Changing an antibody Fv against a heavy-metal-associated domain

The target is a heavy-metal-associated domain-containing protein from Bacteroidota: MENKYKITGMSCGGCVSHVQKALSNVQGVSKVEVNLQDKSATIEMTKPIPLAVFKDALGNYGIENL

The starting design, numbered sequentially along each chain, is: VH: QVQLQESGPGLVKPSETLSLTCTVSGGFSRDYHYSWVRQPPGKGLEWIGYIFQASITDYNPSLKSRLTISVDMSKSQFSLTLSSATAADTAVYYCARHDFGIDDDLKVYWGQGTLVTVSS VL: DIVMTQSPLSLPVTPGEPASISCRSSQSLLNSNGGTLLAWYLQKPGQSPQLLIYLVSNRASGVPDRFSGSGSGTDFTLKISRVEAEDVGVYYCMQDVQIPYTFGQGTRLEIK

Backbone model:
């Protein structure tokens, strides 16, 4: 299953790398596609994952349902 | 007020380990990105590497085999070691903190820089 | 490695006049994730670098609006609409599309 989320705080290549790695490391995530221009991430999941899990993974970066 | 200060030996002998510490006042969190950049005398800037979440690193491939960047959360410090130093490692070394976050405004705070000379 | 090439390398300017600095990259700075990852830094004499512009055209906090950035793909420009004495220093473009992140060789802006 696939969901798209808004990501806040991404301003550089290091930010994208951080967000990509942090989300990809969440158990049940199979693919992450970060869009810096839209400030979003599309996450493919093998199971439903609560938003709070992604919030914890991202620290200072914000994540919201779209 | 955020301030960064580099510290460490100004002179390192060839083949020895170059070691620097950056002390951060005014806020230290694993969620900021911390970096090292160097500048050989009279030359341009060279990116060394980043560390974030106190453990995840990205290193310049030209230095990666000799390079370690680490964090000491209890001392509000992050550090650089570069083993097997050569004259080519002579440079001013800068530490920096990159504030990413809620207000989408990128700020970068820099230390004053410290010269390290690698010489026999 | 992405090579960043600046021109001119030396830029003498009369105060109050405009200045323009060019930066070319050896390959596109468009991130596969959709952003163009080009920044500009200023290093004033005897000081650490400071961020001026990120993502091609966004001014960093506290940077005067006389500084503007533009460009796309491989060609980028920093403009200063009216140069002031405090603008003296070396300007660097920088890419963070791919590791190693690389800087241009610098443009020294001086008052003539």
């Amino acid at each position: 299953m696939e969901n798209k989320y808004k990501i806040t705080g991404m301003s550089c290549g290091g930010c994208v790398s951080h967000v990509q790695k942090a989300l990809s490391n969440v158990q049940g995530v199979s693919k992450v596609e970060v869009n810096l221009q839209d400030k979003s991430a599309t996450i493919e999941m093998t199971k439903p994952i609560p938003l709070a899990v992604f919030k914890d993974a991202l620290g200072n970066y914000g994540i919201e349902n779209l | 007020q955020v301030q960064l200060q580099e510290s460490g030996p100004g002179l390192v002998k060839p083949s020895e380990t170059l070691s620097l510490t950056c002390t951060v006042s005014g806020g230290f969190s694993r969620d900021y990105h911390y970096s090292w950049v160097r500048q050989p005398p009279g030359k341009g800037l060279e990116w060394i590497g980043y560390i974030f979440q106190a453990s995840i690193t990205d290193y310049n491939p030209s230095l990666k085999s000799r390079l370690t960047i680490s964090v000491d959360m209890s001392k509000s410090q992050f550090s650089l070691t570069l083993s097997s130093a050569t004259a080519a490692d002579t440079a001013v070394y800068y530490c920096a903190r990159h504030d990413f976050g809620i207000d989408d405004d990128l700020k970068v705070y820099w230390g004053q820089g410290t010269l390290v000379t690698v010489s026999s | 490695d992405i090579v960043m090439t600046q021109s001119p390398l030396s830029l003498p300017v009369t105060p109050g006049e405009p200045a323009s600095i060019s930066c070319r990259s050896s390959q596109s700075l468009l991130n596969s994730n959709g952003g163009t990852l080009l920044a500009w830094y200023l290093q004033k004499p005897g000081q650490s670098p400071q961020l001026l512009i990120y993502l091609v055209s966004n001014r960093a906090s506290g940077v005067p609006d006389r500084f503007s950035g533009s460009g796309s793909g491989t060609d980028f420009t920093l403009k200063i609409s009216r140069v002031e004495a405090e603008d003296v220093g070396v300007y660097y473009c920088m890419q963070d599309v791919q590791i190693p992140y690389t800087f241009g060789q610098g443009t020294r802006l001086e008052i003539k």

All structures and binding effects described here are computed predictions, not experimental measurements.

1. Heavy G101Y is predicted to be neutral, and the starting design remains the running best. The glycine, in CDR-H3, only grazes target T8, G9 and N60, and the tyrosine only grazes G9. The large ring apparently finds room without finding a surface to rest on.

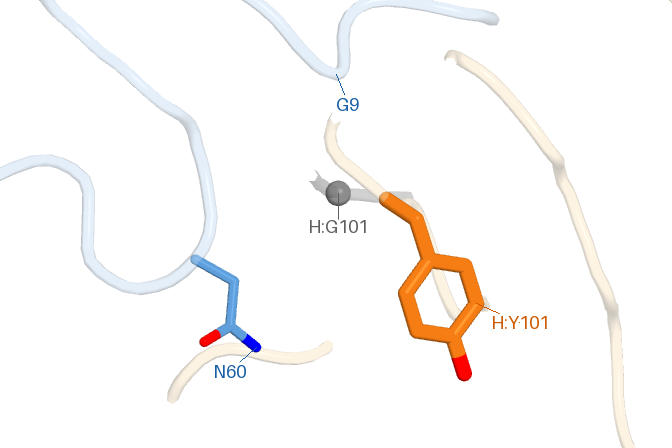
Heavy G101Y near target G9 and N60, with the old side chain gray, the new one orange and target residues blue. These views use one predicted model apiece and draw its polar contacts as dashes; some don't hold up in repeat predictions, and the text doesn't count them.

2. Heavy G101L + light G34F + light L55F is predicted to be harmful and is dropped. Beforehand, both glycines have only faint contacts, light G34 with target Q37, while light L55 rests against target S11. The variant cannot be placed reliably on the target. Added bulk may crowd the interface, but no single change can be blamed.

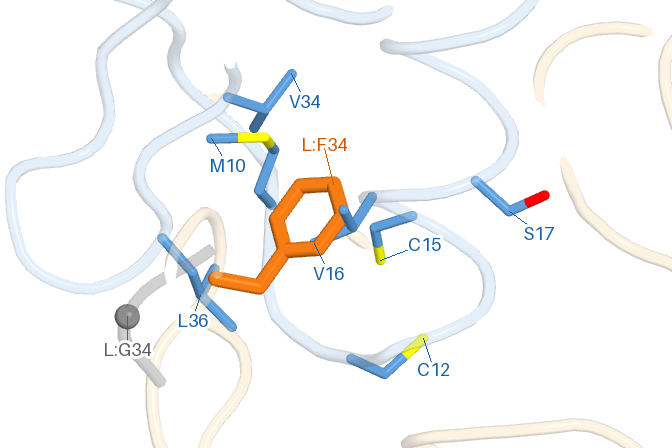
Light G34F, with the variant laid onto the earlier design's pose, near target C12, V16, V34 and L36.

3. Light N33H makes little predicted difference and is not kept. This CDR-L1 asparagine lies against target V16 and V34 and hydrogen-bonds to the backbone of V34 and L36. Histidine preserves all this and adds a hydrogen bond to target Q20, with small contact gains and losses elsewhere. An extra bond need not bring a net benefit.

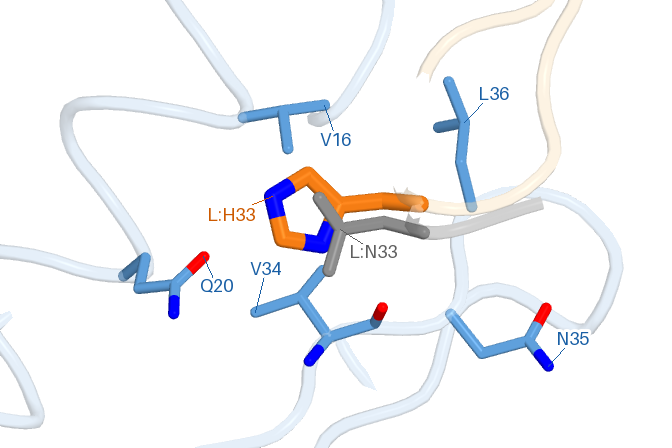
Light N33H with target V16, Q20, V34 and L36.

4. For heavy I102N, the prediction is harmless, and the running best stands. The isoleucine in CDR-H3 brushes target N60, and the asparagine brushes T8 instead. Neither engages much, which probably explains why greasy and polar side chains fare alike.

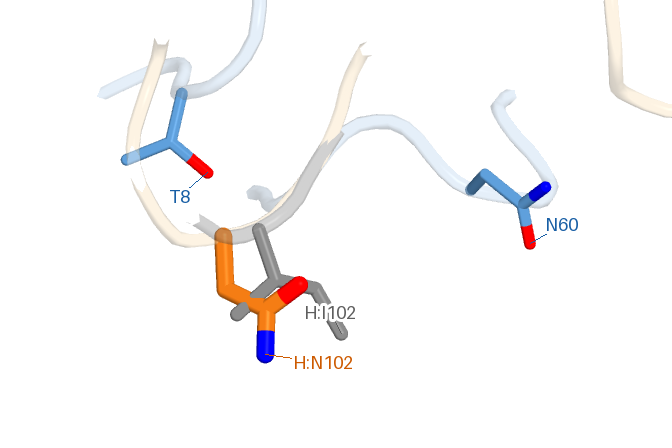
Heavy I102N near target T8 and N60.

5. Light L37F is predicted to be helpful and enters the running best. The CDR-L1 leucine touches target G13 and L36, and phenylalanine reaches C12 as well. A flat ring plausibly suits the exposed surface left by the target's glycine. Elsewhere, heavy Q53 gains a hydrogen bond to the backbone of target D56, and heavy L106 leaves target S11.

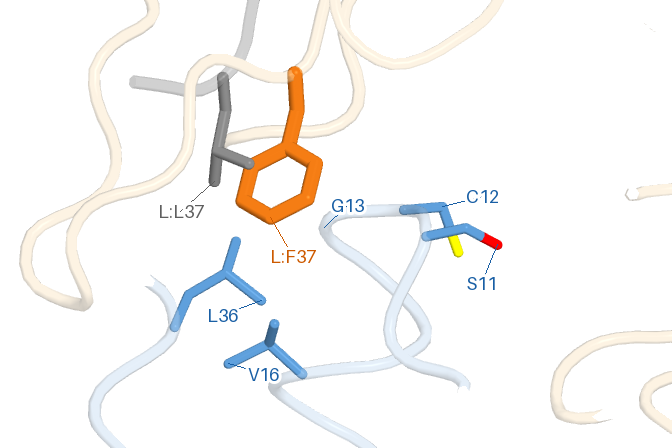
Light L37F with target C12, G13 and L36.

6. Heavy H33D + heavy I102P + light L55I is predicted to be very helpful, and all three are carried forward. The CDR-H1 aspartate, like the histidine, touches and hydrogen-bonds to target H18 and Y61. The proline gives up isoleucine's contact with target N60, and light I55 still meets S11. The main gains are nearby: heavy D31 forms a backbone hydrogen bond with target N60, heavy Y32 settles against N60, and heavy F52 reaches target L58, though light N33 loses target V16. A carboxylate may complement H18 and proline may stiffen CDR-H3, but neither idea is tested alone.

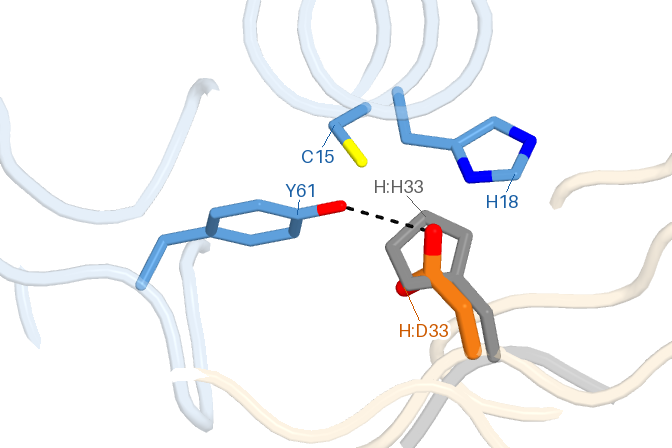
Heavy H33D with target C15, H18 and Y61.

7. Heavy D31N comes out neutral in the prediction and is not adopted in this trial. Both residues lie against target G59 and bond to N60 backbone to backbone. That bond needs no particular side chain, so the charge seems dispensable.

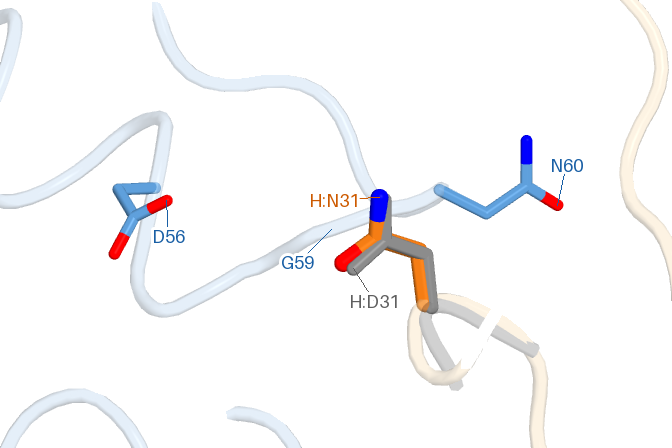
Heavy D31N with target G59 and N60.

8. Light I55L, a return to the starting residue, is predicted to be harmless; the running best keeps isoleucine. Either isomer rests against target S11 from CDR-L2. This suggests that the gain in trial 6 comes from one or both heavy changes.

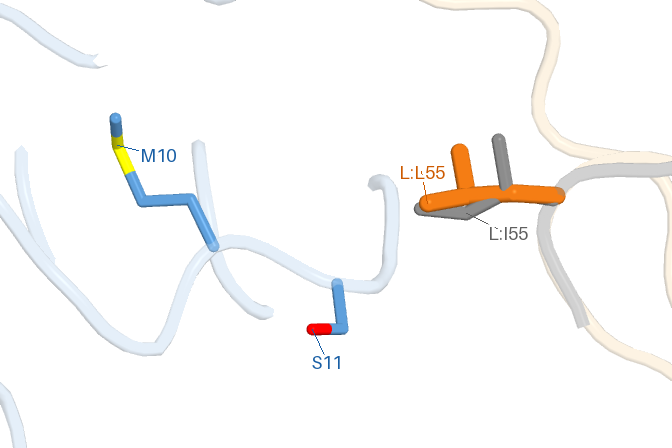
Light I55L beside target M10 and S11.

9. Heavy F52L + heavy F100T + heavy D104N is predicted to be very harmful and is discarded. In CDR-H2, leucine keeps target H18 but loses L58 and Y61. In CDR-H3, threonine keeps target C15 and Y61 but loses G9, S11 and a hydrogen bond to N60. Asparagine retains the hydrogen bonds to target G9 and S11 but leaves T8 and, being uncharged, cannot form the salt bridge with K39. Lost aromatic surface and lost charge pairing are both plausible causes, and this trial cannot separate them.

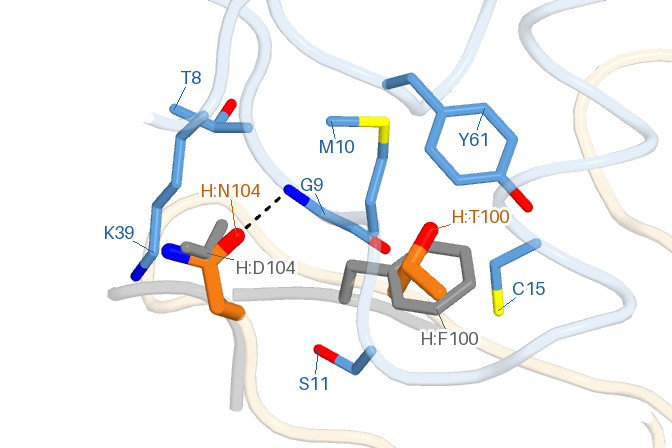
Heavy F100T + heavy D104N with target G9, S11, C15, K39 and Y61.

10. Heavy D31Q + heavy F52M + light D96P is predicted to do great harm and is set aside. No dependable bound arrangement emerges. In the running best, heavy D31 meets target G59 and N60, heavy F52 covers target H18, L58 and Y61, and light D96 hydrogen-bonds to the backbone of target G13 and G14. Proline's side chain cannot make such bonds, though the other changes may share the blame.

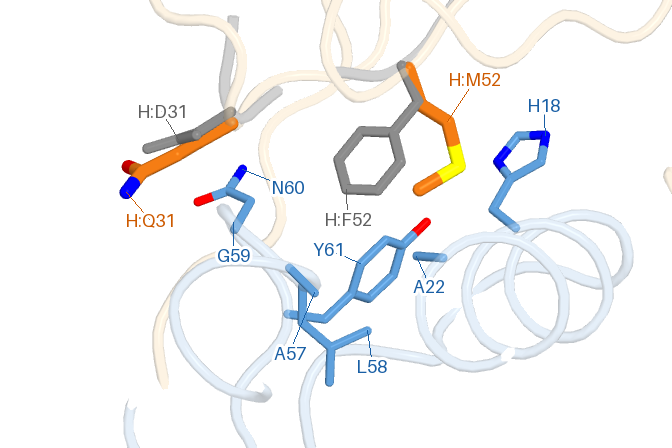
Heavy F52M + heavy D31Q near target H18, L58, G59, N60 and Y61.

11. Light D96Y is predicted to be very harmful, so aspartate stays. The variant's position on the target is too uncertain to read contacts from. The CDR-L3 aspartate sits against target C12 and G13 and bonds to the backbone of G13 and G14, where a helix begins. Helix starts expose backbone NH groups that suit a small, negative acceptor. Tyrosine probably fails on size and charge, and the proline of trial 10 would also be unable to fill this role.

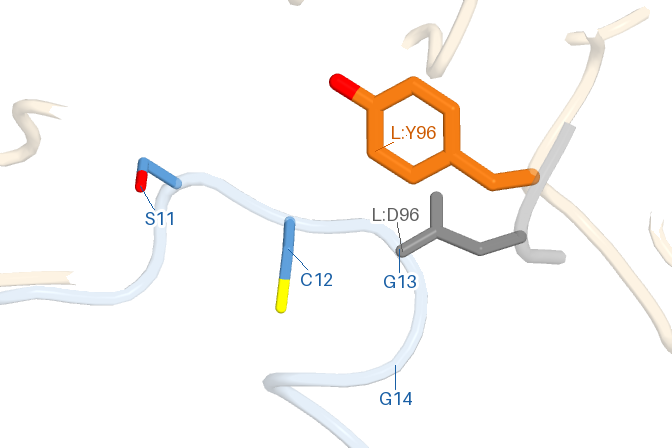
Light D96Y near target C12, G13 and G14.

12. Heavy S29D + heavy D31N + heavy D103S is predicted to be helpful, giving a new running best. Serine 29 in CDR-H1 has no lasting target contact, whereas aspartate hydrogen-bonds to target N60. Heavy N31 touches target G59 and N60 and bonds to N60 through its backbone; heavy position 103 stays clear of the target. Heavy F100 gains target H18, while heavy D33 loses Y61 and heavy F52 loses L58. Since D31N alone is neutral in trial 7, the benefit probably involves the other changes.

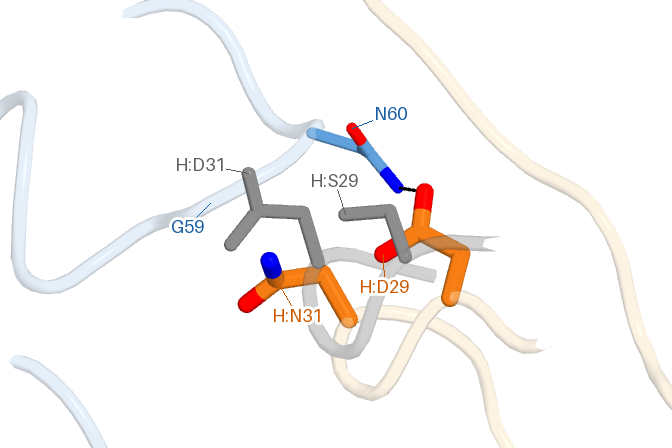
Heavy D31N + heavy S29D with target G59 and N60.

13. With light F37K, the prediction is harmful, and phenylalanine is retained. The ring now spans target C12, G13, V16 and L36. Lysine keeps L36 and hydrogen-bonds to the backbone of G13, but gives up C12 and V16. Light D96 also loses its bond to target G14. Despite some gains on the heavy side, a charged group seems poorly suited to this largely nonpolar patch.

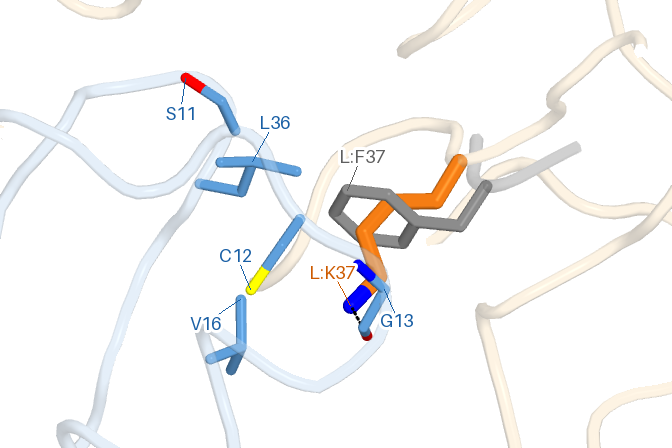
Light F37K with target C12, G13, V16 and L36.

14. Heavy H98L is predicted to be helpful and joins the running best. The CDR-H3 histidine makes no consistent target contact, leucine only skims target C12, and heavy Y50 loses a hydrogen bond to target S17. The contacts do not explain the improvement.

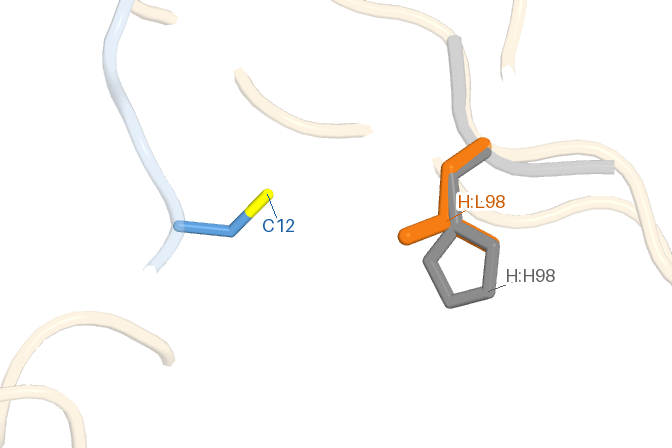
Heavy H98L near target C12.

15. Heavy D29S + light F37G + light I55L is predicted to be harmless overall and is not carried forward. Serine loses the bond to target N60, and glycine gives up the ring's contacts, merely grazing target G13. In return, light L55 reaches target C12 as well as S11, and light D96 gains a backbone bond with target G14. These gains may offset the losses. In this combination, neither heavy D29 nor light F37 is essential.

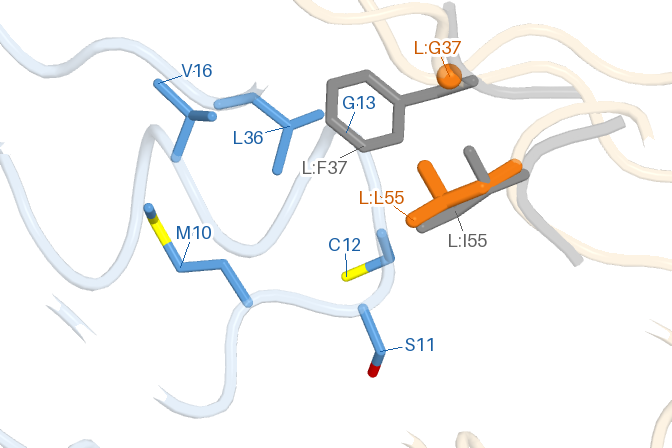
Light F37G + light I55L with target S11, C12, G13, V16 and L36.

16. Heavy I56H is predicted to be harmful and is rejected. The CDR-H2 isoleucine nestles against target K21 and A22, while histidine has only glancing contact with K21 and N25. A branched hydrocarbon likely fits the alanine and the lysine's nonpolar stem better than a polar ring does.

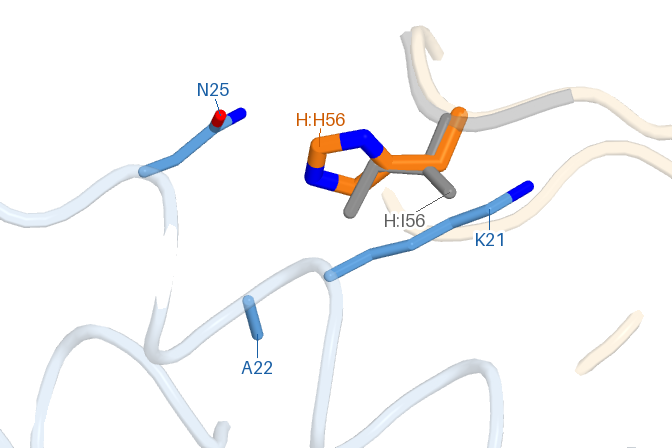
Heavy I56H with target K21, A22 and N25.

17. For heavy Y32L, the predicted effect is harmful, and tyrosine remains. Its ring lies against target N60 from CDR-H1, but leucine scarcely reaches that residue. The broader, flatter side chain probably covers the asparagine better.

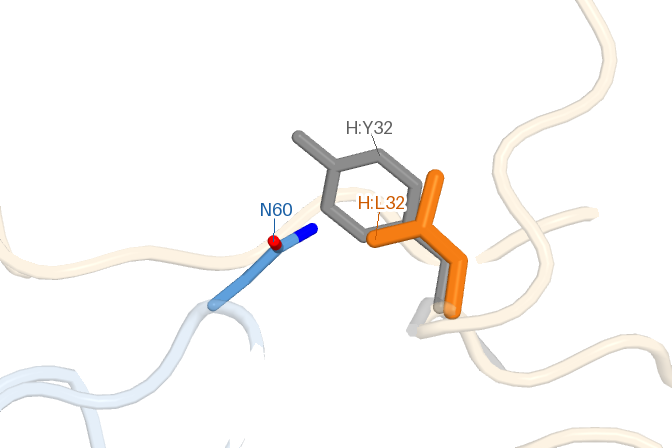
Heavy Y32L beside target N60.

18. Heavy D29E + light G35S + light Y54K is predicted to be very harmful and is not kept. The longer glutamate loses the bond to target N60. Serine makes firmer contact with target L36 than glycine does, but neighboring light N33 loses its contact with target V34 and its backbone bond to L36. Lysine largely gives up the framework tyrosine's contact with target S11, and heavy Y32 leaves target N60. The damage is spread out and cannot be assigned to one change.

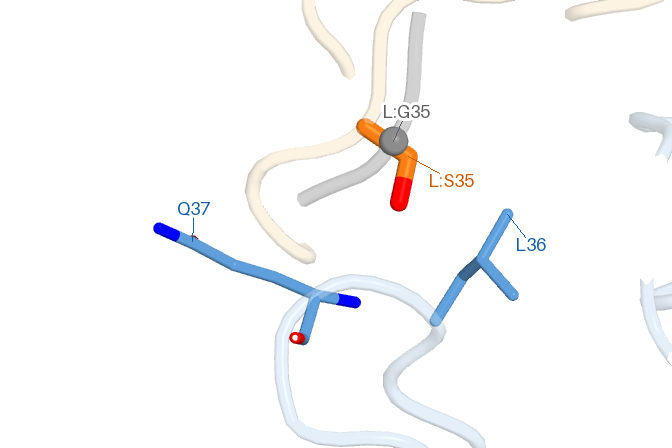
Light G35S near target L36 and Q37.

The best design overall is the running best from trial 14, predicted to be far better than the start and to have a confidently modelled interface. It carries heavy S29D + D31N + H33D + H98L + I102P + D103S and light L37F + L55I.

Its sequence is: VH: QVQLQESGPGLVKPSETLSLTCTVSGGFDRNYDYSWVRQPPGKGLEWIGYIFQASITDYNPSLKSRLTISVDMSKSQFSLTLSSATAADTAVYYCARLDFGPSDDLKVYWGQGTLVTVSS VL: DIVMTQSPLSLPVTPGEPASISCRSSQSLLNSNGGTFLAWYLQKPGQSPQLLIYIVSNRASGVPDRFSGSGSGTDFTLKISRVEAEDVGVYYCMQDVQIPYTFGQGTRLEIK

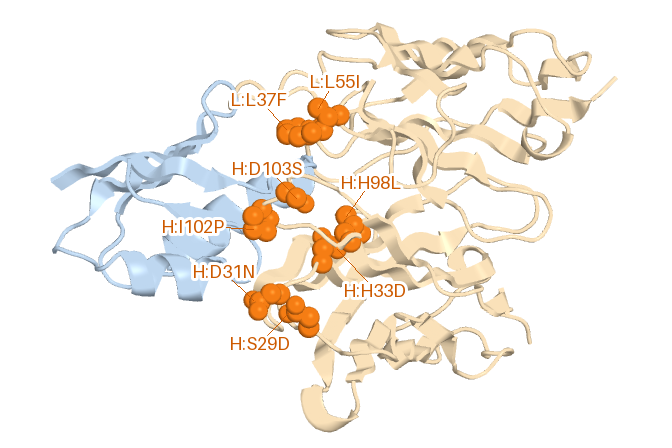
The whole final complex, with the target pale blue, the binder pale orange and side chains that differ from the start as orange spheres.

Against this target, the predictions favor a small acidic side chain at light 96, facing the backbone of target G13 and G14. They favor isoleucine at heavy 56 against target K21 and A22, and tyrosine at heavy 32 against target N60. Phenylalanine at light 37 suits the patch around target C12, G13, V16 and L36, although glycine is tolerated alongside other changes. Leucine is preferred to histidine at heavy 98, for unclear reasons.

Evidence from combined changes is less specific. It favors aromatic rings at heavy 52 and 100 around target H18 and Y61, aspartate at heavy 33 beside target H18, and aspartate at heavy 104 paired with target K39. Heavy D58 also pairs with target K21, but is never varied. Heavy 31 and 101 and light 33 and 55 each accept an alternative with little predicted effect.

The predictions argue against tyrosine at light 96, lysine at light 37, histidine at heavy 56 and leucine at heavy 32, and against removing the heavy 52 and 100 rings together with the heavy 104 charge.